A binder for this site on the SseB protein N-terminal domain-containing protein from Streptomyces has to satisfy two kinds of chemistry at once. Leucine, valine and aromatic side chains lie among charged residues and loop backbone, so covering the nonpolar surface also means accommodating polar groups that would otherwise bond with water. An antibody Fv is examined here through a series of variants, each made from the best design so far, the current lead, and compared with it. All structures and outcomes are computational predictions, and none has been tested experimentally.

The target sequence is: MSGGTAADGRVDHVRDEAAAMVGEFRRRLVLVPLHDGGLMSAELGGLRWIYAFTSQEALAAFARGRGVGGDWEFRTLYGARLLDEVIPSLDFWCGVALDVGSEGGELLPPVRGIVPERAAVEAAMGEPATGSAAVVPGEGAEA

The starting design is: VH: QVQLVQSGAEVKKPGASVKVSCKASGYTLGFHHIHWVRQAPGQGLEWMGYILPILDIAKYNEKFKGKATMTSDTSASTAYMELSSLRSDDTAVYYCARGDKMKGTRFYWGQGTTVTVSS VL: DIVMTQSPSTLSASVGDRVTITCKASQSISNKLAWYQQKPGKAPKLLISDASSLQSGVPSRFSGSGSGTEFTLTISSLQPDDFATYFCQQYHSPEWTFGQGTKLEIK

Predicted structure:
Amino acid sequence: MSGGTAADGRVDHVRDEAAAMVGEFRRRLVLVPLHDGGLMSAELGGLRWIYAFTSQEALAAFARGRGVGGDWEFRTLYGARLLDEVIPSLDFWCGVALDVGSEGGELLPPVRGIVPERAAVEAAMGEPATGSAAVVPGEGAEA
Amino acid sequence: QVQLVQSGAEVKKPGASVKVSCKASGYTLGFHHIHWVRQAPGQGLEWMGYILPILDIAKYNEKFKGKATMTSDTSASTAYMELSSLRSDDTAVYYCARGDKMKGTRFYWGQGTTVTVSS
Amino acid sequence: DIVMTQSPSTLSASVGDRVTITCKASQSISNKLAWYQQKPGKAPKLLISDASSLQSGVPSRFSGSGSGTEFTLTISSLQPDDFATYFCQQYHSPEWTFGQGTKLEIK
């Protein structure tokens, strides 16, 4: 009795699609805008998000929505380098907000399977709560 | 164990410049944010800026733009902070500091570098 | 900029006292607050991160609480080694800011 076969197939299909999307992102060059010399980011849902754009057109559309004209300072790098090298080098837990303001925008959260273990929020919650007075996480789950 | 070791004390005359180094030791490379923090005698801590070498980014507190220049040499695991056109009110202890988010948030501080500017 | 305001500026207390130092942020910083102890001529020593997480090797008489905009550092039974200056730091933003400091003096 493998009552989970159809559900397992659906979970595997969803997992495969997410992995393919992340794999496609990793192979693309993205534009990472700066604000006042630092990485442009925002807080949403208790996490910080670095903006990234797959084209100058997408970045320009985002900039227009904010009422900011002119040339934006940015860095260009492959998505893989952003996920594997840049994000782990930051002082804070963060994900990527891709193509904000364009159709098809996505969030890439800082979790296992997207970023390396040391940058994944699950790593911050890895200590077991063994029989001693359980440490209640007071930090509100923001990584 | 991560340690940040800074260059030694400096005595300079007004108008000169000084370059403070901050070397990361241990088995962790100096890829991370490196912050610089100033403490004038008897005063609190002032954030000066950070460098993020992997993206060639240096973000400065507005107060220190034009005064401080932050750079790094990742092959030497060393960050640098240069102060130009020194004045007597640049006399302070300068710290480098680094964050780490593995197993909770931690901050590591260098021992400080005293820069004295006097005539 | 996120402004951190500490109170009191100076606190006189005796060994054995319970003391509380307060830090207020100008906007919500969630739990992204650290407490430091600093003695003359020394670098700041991290006591507490993430508002309430005690660092390894820090005595259990130190505790932190708060979230959002108001935070406290408490020393439950003051010891001679605890007379120092204390600072809070926010790191909700990559642009760190510090409280002005609280000097804890022996009465």
């Amino acid at each position: 009795m493998s009552g989970g076969t159809a559900a397992d197939g659906r979970v595997d299909h969803v997992r495969d699609e997410a992995a393919a999307m992340v794999g496609e992102f990793r192979r693309r060059l993205v534009l990472v805008p700066l604000h006042d010399g630092g990485l442009m980011s925002a807080e949403l849902g208790g996490l910080r998000w670095i903006y990234a754009f797959t084209s100058q057109e997408a970045l320009a559309a985002f900039a227009r929505g904010r009422g900011v004209g002119g040339d934006w300072e940015f860095r260009t790098l492959y998505g893989a380098r952003l996920l594997d090298e840049v994000i782990p080098s930051l002082d804070f837990w963060c994900g990527v907000a891709l193509d904000v303001g364009s159709e098809g925008g996505e969030l890439l959260p800082p979790v296992r399977g997207i970023v390396p273990e040391r940058a994944a929020v699950e790593a911050a919650m890895g200590e077991p709560a063994t029989g001693s007075a359980a440490v209640v996480p007071g930090e509100g789950a923001e990584a | 164990q991560v340690q940040l070791v800074q260059s030694g004390a400096e005595v300079k005359k007004p108008g000169a410049s000084v370059k403070v180094s901050c070397k990361a030791s241990g088995y962790t490379l100096g890829f991370h944010h490196i912050h610089w923090v100033r403490q004038a005698p008897g005063q609190g801590l002032e954030w000066m800026g950070y460098i993020l070498p992997i993206l060639d980014i240096a973000k400065y507190n507005e107060k220190f733009k034009g005064k401080a220049t932050m750079t790094s040499d990742t092959s030497a695991s060393t960050a640098y902070m240069e102060l130009s056109s020194l004045r007597s009110d640049d006399t302070a202890v300068y710290y480098c500091a680094r964050g780490d988010k593995m197993k909770g948030t931690r901050f590591y501080w260098g021992q400080g570098t005293t820069v004295t500017v006097s005539s | 900029d996120i402004v951190m305001t500490q109170s009191p500026s100076t606190l006189s207390a005796s060994v054995g006292d319970r003391v509380t130092i307060t830090c207020k942020a100008s906007q919500s910083i969630s739990n992204k607050l650290a407490w430091y102890q600093q003695k003359p001529g020394k670098a700041p020593k991290l006591l507490i991160s993430d508002a309430s997480s005690l660092q390894s090797g820090v005595p259990s008489r130190f505790s932190g609480s708060g979230s959002g905009t108001e935070f406290t550092l408490t020393i439950s039974s003051l010891q001679p080694d605890d007379f120092a200056t204390y600072f809070c730091q926010q790191y909700h933003s990559p642009e760190w800011t510090f409280g002005q400091g609280t000097k804890l003096e022996i009465k």

Residues are numbered sequentially along each chain, without an antibody numbering scheme. Binder residues are marked VH or VL. In the starting model, CDR-H1 and CDR-H3 meet the target stretch from Ile87 to Trp93, CDR-H2 spreads from target Leu34 and Leu39 to Arg75 and Val86, and CDR-L3 reaches target Glu43, Arg48 and Phe92.

Benchmarked against the starting design, the VL His92 to Glu variant ranks far lower for predicted binding. The histidine, in CDR-L3, rests against target Glu43 and hydrogen bonds to it, while its backbone bonds to target Arg48. With glutamate, no reliable complex is obtained. A plausible cause is repulsion between the new carboxylate and that of target Glu43.

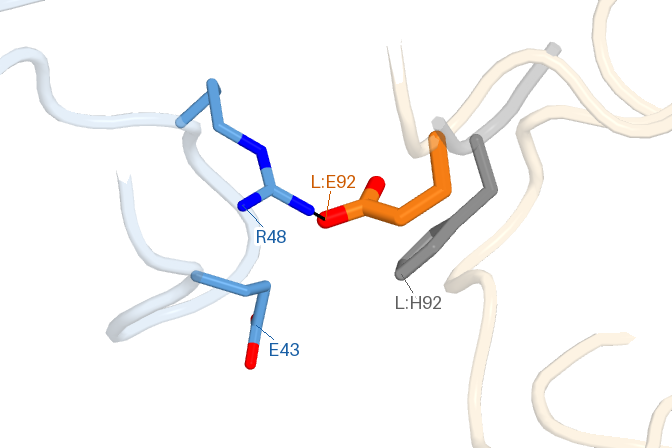
VL His92 to Glu is shown with the old side chain in gray, the new one in orange, and target Glu43 and Arg48 in blue. Only one of the repeated predictions is pictured each time, with dashes for its possible hydrogen bonds; a bond that most other predictions lack is treated as absent in the text.

Versus the starting design, VH Asp56 to Thr is predicted to bind far worse. This CDR-H2 aspartate hydrogen bonds to target Arg75 through its backbone, which threonine could in principle also do, yet the variant cannot be placed on the target with confidence. The contact alone does not explain the loss.

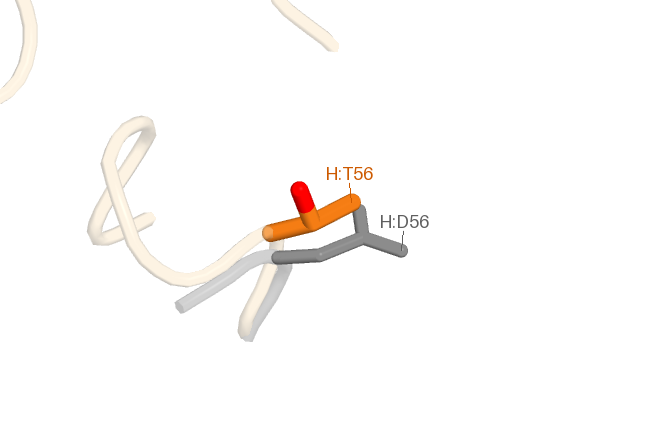
VH Asp56 to Thr is laid onto the earlier design's pose, with no target residue near enough to draw.

For VH Tyr50 to Phe, the predicted result is much poorer binding. The tyrosine, in CDR-H2, only grazes target Gly38 and Leu39, but removing its hydroxyl leaves the binding mode uncertain. The hydroxyl may support the antibody's own loop structure, since so slight a contact hardly accounts for the effect. The starting design remains the current lead.

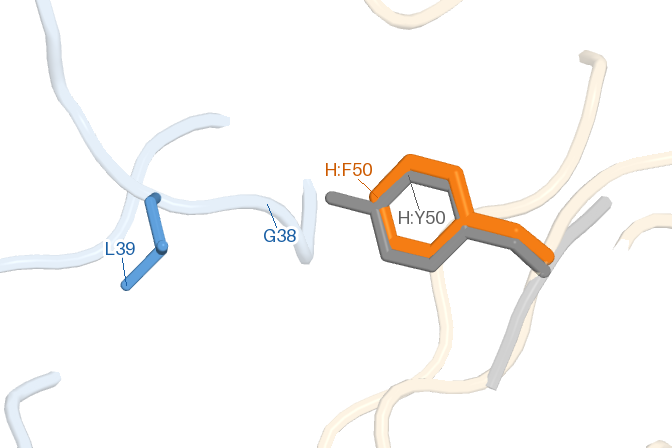
VH Tyr50 to Phe is shown beside target Gly38 and Leu39.

Set against the current lead, the VH Phe31 to Arg variant ranks higher for predicted binding. The phenylalanine, in CDR-H1, merely brushes target Ser89. Arginine makes similarly light contact with target Glu85, Ser89 and Arg118, and elsewhere VH Ile57 settles against target Arg75. A flexible, charged side chain near a glutamate probably suits this edge of the interface better than a ring with little to cover. The mutation is carried forward.

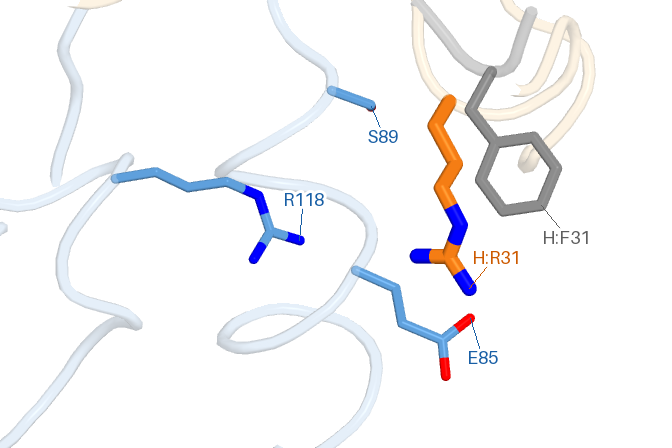
VH Phe31 to Arg is shown with target Glu85, Ser89 and Arg118.

Relative to this new lead, VH Asp56 to Lys is expected to bind far worse. In place of a complex with the backbone hydrogen bond to target Arg75, no dependable arrangement emerges. Since neutral threonine and cationic lysine both fail, the aspartate itself seems to matter, perhaps by shaping the CDR-H2 turn or by offering negative charge near the arginine.

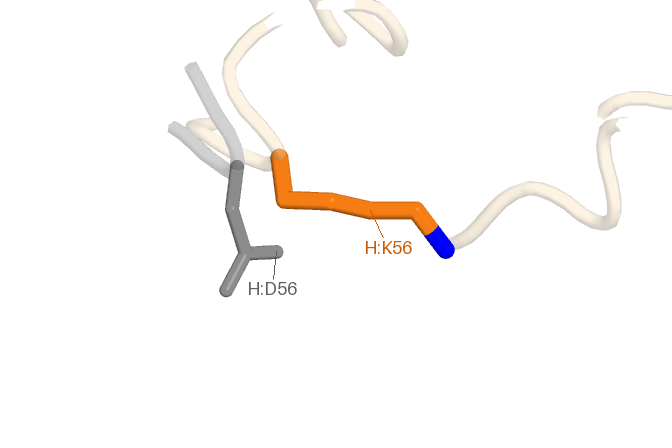
VH Asp56 to Lys is superimposed on the earlier design's pose, where no target residue lies close enough to appear.

The computed outcome of VH Ile54 to Val is poorer binding. Both residues, in CDR-H2, lie against target Glu85 and Val86, and valine adds a backbone hydrogen bond to target Arg81. VH His33 also gains a hydrogen bond to target Asp91, and VH Lys59 gains contact with target Asp36. These additions do not explain the decline, although the smaller side chain may fill its space less completely.

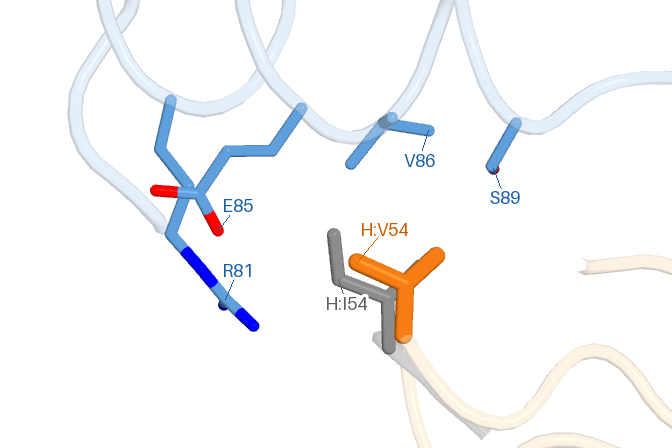
VH Ile54 to Val is shown with target Arg81, Glu85, Val86 and Ser89.

Benchmarked against the current lead, the VH Gly99 to Lys variant ranks higher for modelled binding. In that lead the CDR-H3 glycine scarcely reaches target Asp91, whereas lysine lies against it and hydrogen bonds to its backbone. The antibody shifts on the target, and VH Lys101 loses its bond to the backbone of target Pro88. Added contact and a positive charge beside an aspartate plausibly outweigh that loss, though the shift may also contribute. VH Lys99 joins VH Arg31 in the current lead.

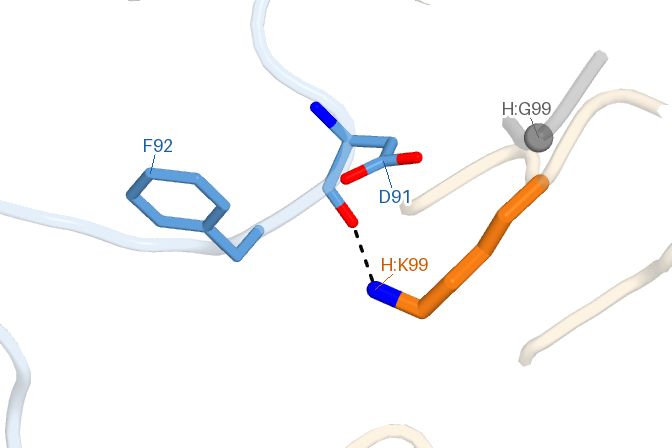
VH Gly99 to Lys is shown beside target Asp91 and Phe92.

Versus the current lead, VH His33 to Asn is predicted to bind worse. The CDR-H1 histidine covers target Leu90 and Asp91 and hydrogen bonds to the backbone of the latter. Asparagine keeps only the packing against Asp91, suggesting that a small amide cannot supply both the surface and the bonding geometry of the ring. A new contact between VL Pro94 and target Arg48 does not compensate.

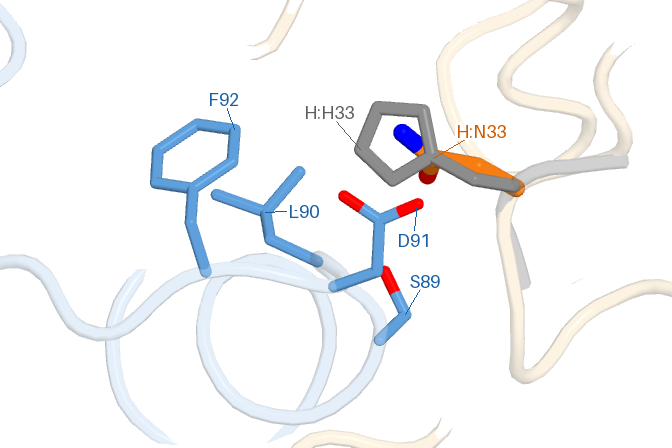
VH His33 to Asn is shown with target Ser89, Leu90, Asp91 and Phe92.

For VH Lys101 to Trp, the prediction is much poorer binding. This CDR-H3 lysine hydrogen bonds to the backbone of target Ile87, Leu90 and Phe92 while lying against Asp91, Phe92 and Trp93. The variant yields no trustworthy bound structure. A rigid indole cannot serve several carbonyls as an ammonium group can, and its bulk may be a further obstacle.

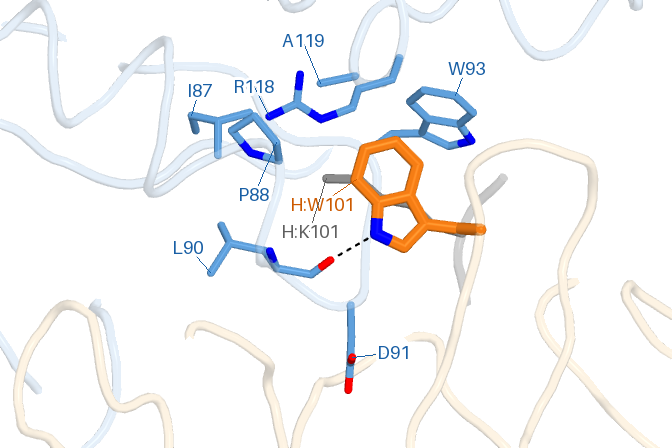
VH Lys101 to Trp is shown among target Ile87, Pro88, Leu90, Asp91, Trp93 and Arg118.

Compared with the current lead, the VH Ile57 to Thr variant ranks higher for predicted binding. The CDR-H2 isoleucine touches target Leu34, Gly38 and Arg75. Threonine retains only the Leu34 contact but adds a hydrogen bond to the backbone of target Gly37. Its methyl and hydroxyl groups appear well matched to a spot where a leucine adjoins accessible loop backbone. The mutation is kept alongside VH Arg31 and VH Lys99.

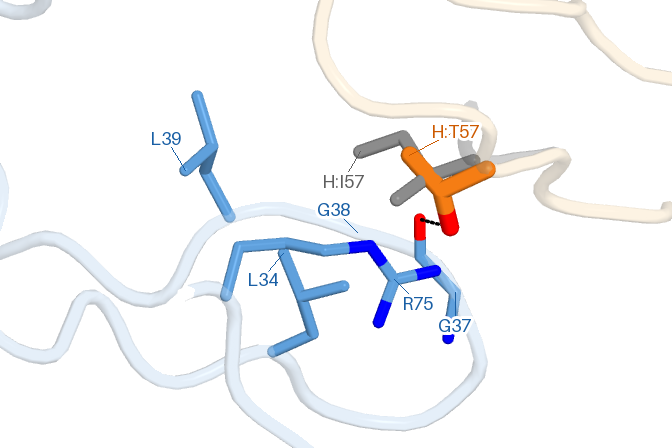
VH Ile57 to Thr is shown with target Leu34, Gly37, Gly38, Leu39 and Arg75.

Against the updated lead, VH Ala58 to His is expected to bind far worse. Alanine, in CDR-H2, makes only glancing contact with target Asp36 and Gly37. Histidine presses against Gly37 and forms backbone-to-backbone hydrogen bonds with target Gly37 and Gly38, but the bond from VH Thr57 to Gly37 disappears. The larger residue may disturb the fit of the two loops, although this exchange of contacts does not readily explain so large a fall.

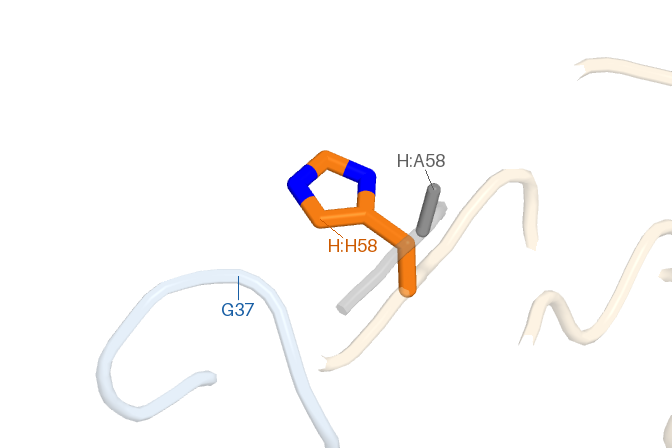
VH Ala58 to His is shown next to target Gly37.

The net effect of VH Lys101 to Leu is poorer predicted binding. Leucine contacts target Pro88, Phe92 and Trp93 but makes none of the lysine's hydrogen bonds to the target backbone. VH Arg31 also trades a salt bridge with target Glu85, present in the current lead, for a backbone hydrogen bond to target Ser89. Nonpolar contact alone seems insufficient at this position.

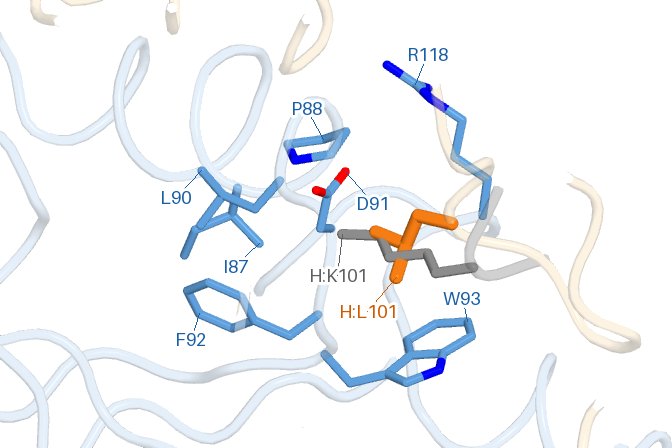
VH Lys101 to Leu is shown among target Ile87, Pro88, Leu90, Phe92 and Trp93.

Benchmarked against the current lead, which now carries VH Thr57, the VH His33 to Asn variant again ranks lower for computed binding. As before, it touches target Asp91 but gives up the Leu90 contact and the backbone hydrogen bond. VH Leu52 gains contact with target Leu39, while VH Lys65 loses its salt bridge to target Asp36. The same local losses in two backgrounds strengthen the case for the histidine ring.

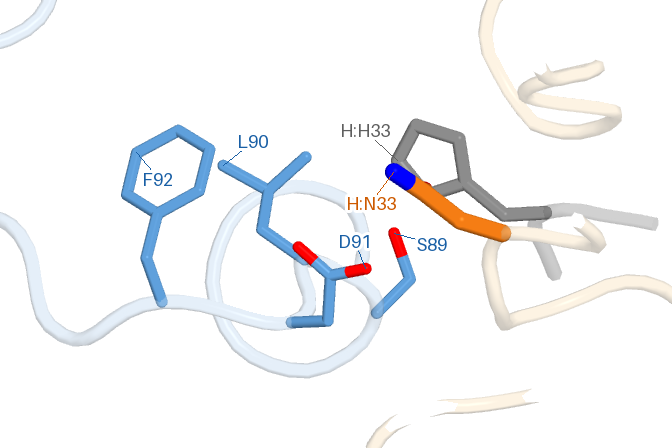
VH His33 to Asn is shown beside target Ser89, Leu90, Asp91 and Phe92.

Versus the current lead, VL His92 to Tyr is predicted to bind about equally well. In this lead the histidine only skims target Glu43 and Arg48. Tyrosine packs and hydrogen bonds with Glu43 and bonds through its backbone to Arg48, while the salt bridge between VH Lys65 and target Asp36 is lost. The gains and the loss may offset each other, and histidine is retained.

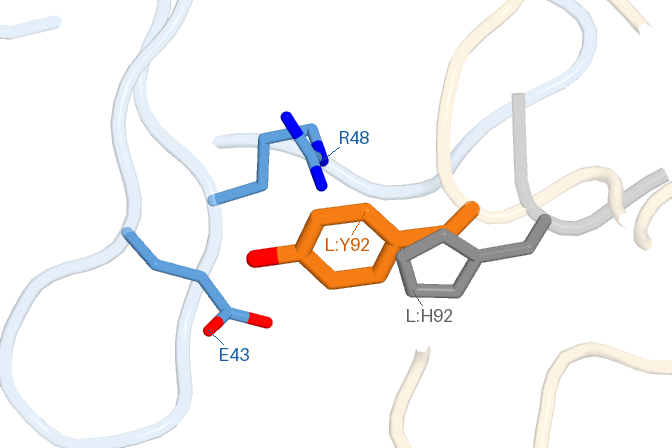
VL His92 to Tyr is shown with target Glu43 and Arg48.

For VH Lys101 to Met, the modelled result is poorer binding. Methionine lies against target Asp91, Phe92 and Trp93, but the hydrogen bonds to the target backbone vanish and the antibody changes position. Because methionine approximates lysine in length and flexibility, this comparison points to the ammonium group as the important feature.

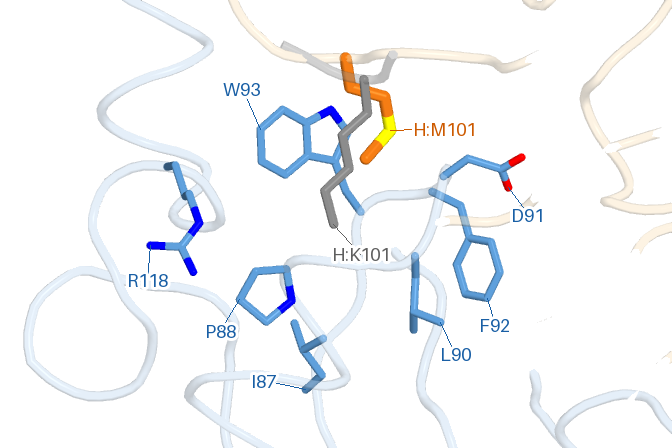
VH Lys101 to Met is shown among target Ile87, Leu90, Asp91, Phe92 and Trp93.

Set against the current lead, the VH Ile54 to Leu variant ranks lower for predicted binding. Leucine stays against target Glu85 but loses target Val86, although VH His33 gains contact with target Phe92. Taken with the valine result, this suggests that the helical surface here suits both the size and the branching of isoleucine.

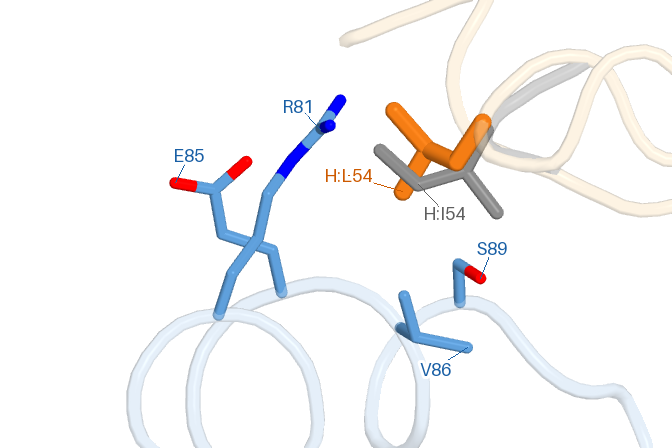
VH Ile54 to Leu is shown with target Arg81, Glu85, Val86 and Ser89.

The best design overall combines VH Phe31 to Arg, VH Ile57 to Thr and VH Gly99 to Lys. It ranks far above the starting design for predicted binding, and its interface is modelled with confidence.

Its sequence is: VH: QVQLVQSGAEVKKPGASVKVSCKASGYTLGRHHIHWVRQAPGQGLEWMGYILPILDTAKYNEKFKGKATMTSDTSASTAYMELSSLRSDDTAVYYCARKDKMKGTRFYWGQGTTVTVSS VL: DIVMTQSPSTLSASVGDRVTITCKASQSISNKLAWYQQKPGKAPKLLISDASSLQSGVPSRFSGSGSGTEFTLTISSLQPDDFATYFCQQYHSPEWTFGQGTKLEIK

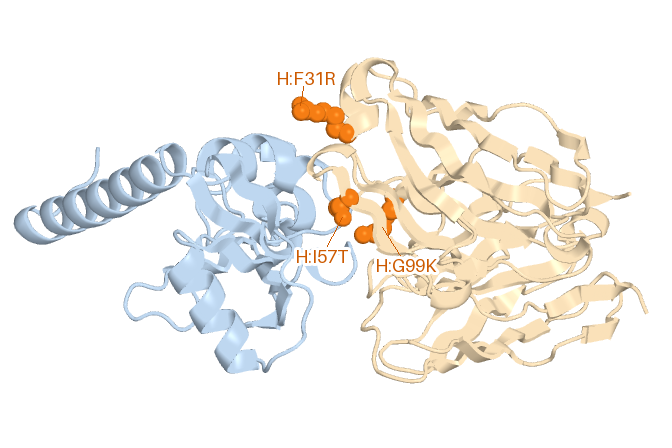
The whole final complex is shown with the target in pale blue, the binder in pale orange, and side chains that differ from the start as orange spheres.

The predictions favor a binder that brings hydrogen bond donors and positive charge to the target stretch from Ile87 to Trp93. VH Lys101 bonds to its backbone, while VH Lys99, VH His33 and VH His35 converge on target Asp91. Along the adjoining helix, the preferred residues are arginine at VH position 31, paired with target Glu85, and isoleucine at VH position 54, against target Glu85 and Val86. Elsewhere in CDR-H2, the models favor VH Tyr50, VH Asp56, the small hydroxyl-bearing VH Thr57 beside target Gly37, and the compact VH Ala58. VL position 92 accepts histidine or tyrosine. The predictions argue against an acid facing target Glu43, a nonpolar replacement for VH Lys101, a bulky residue at VH position 58, and treating VH Tyr50 or VH Asp56 as dispensable because their side chains make little contact with the target.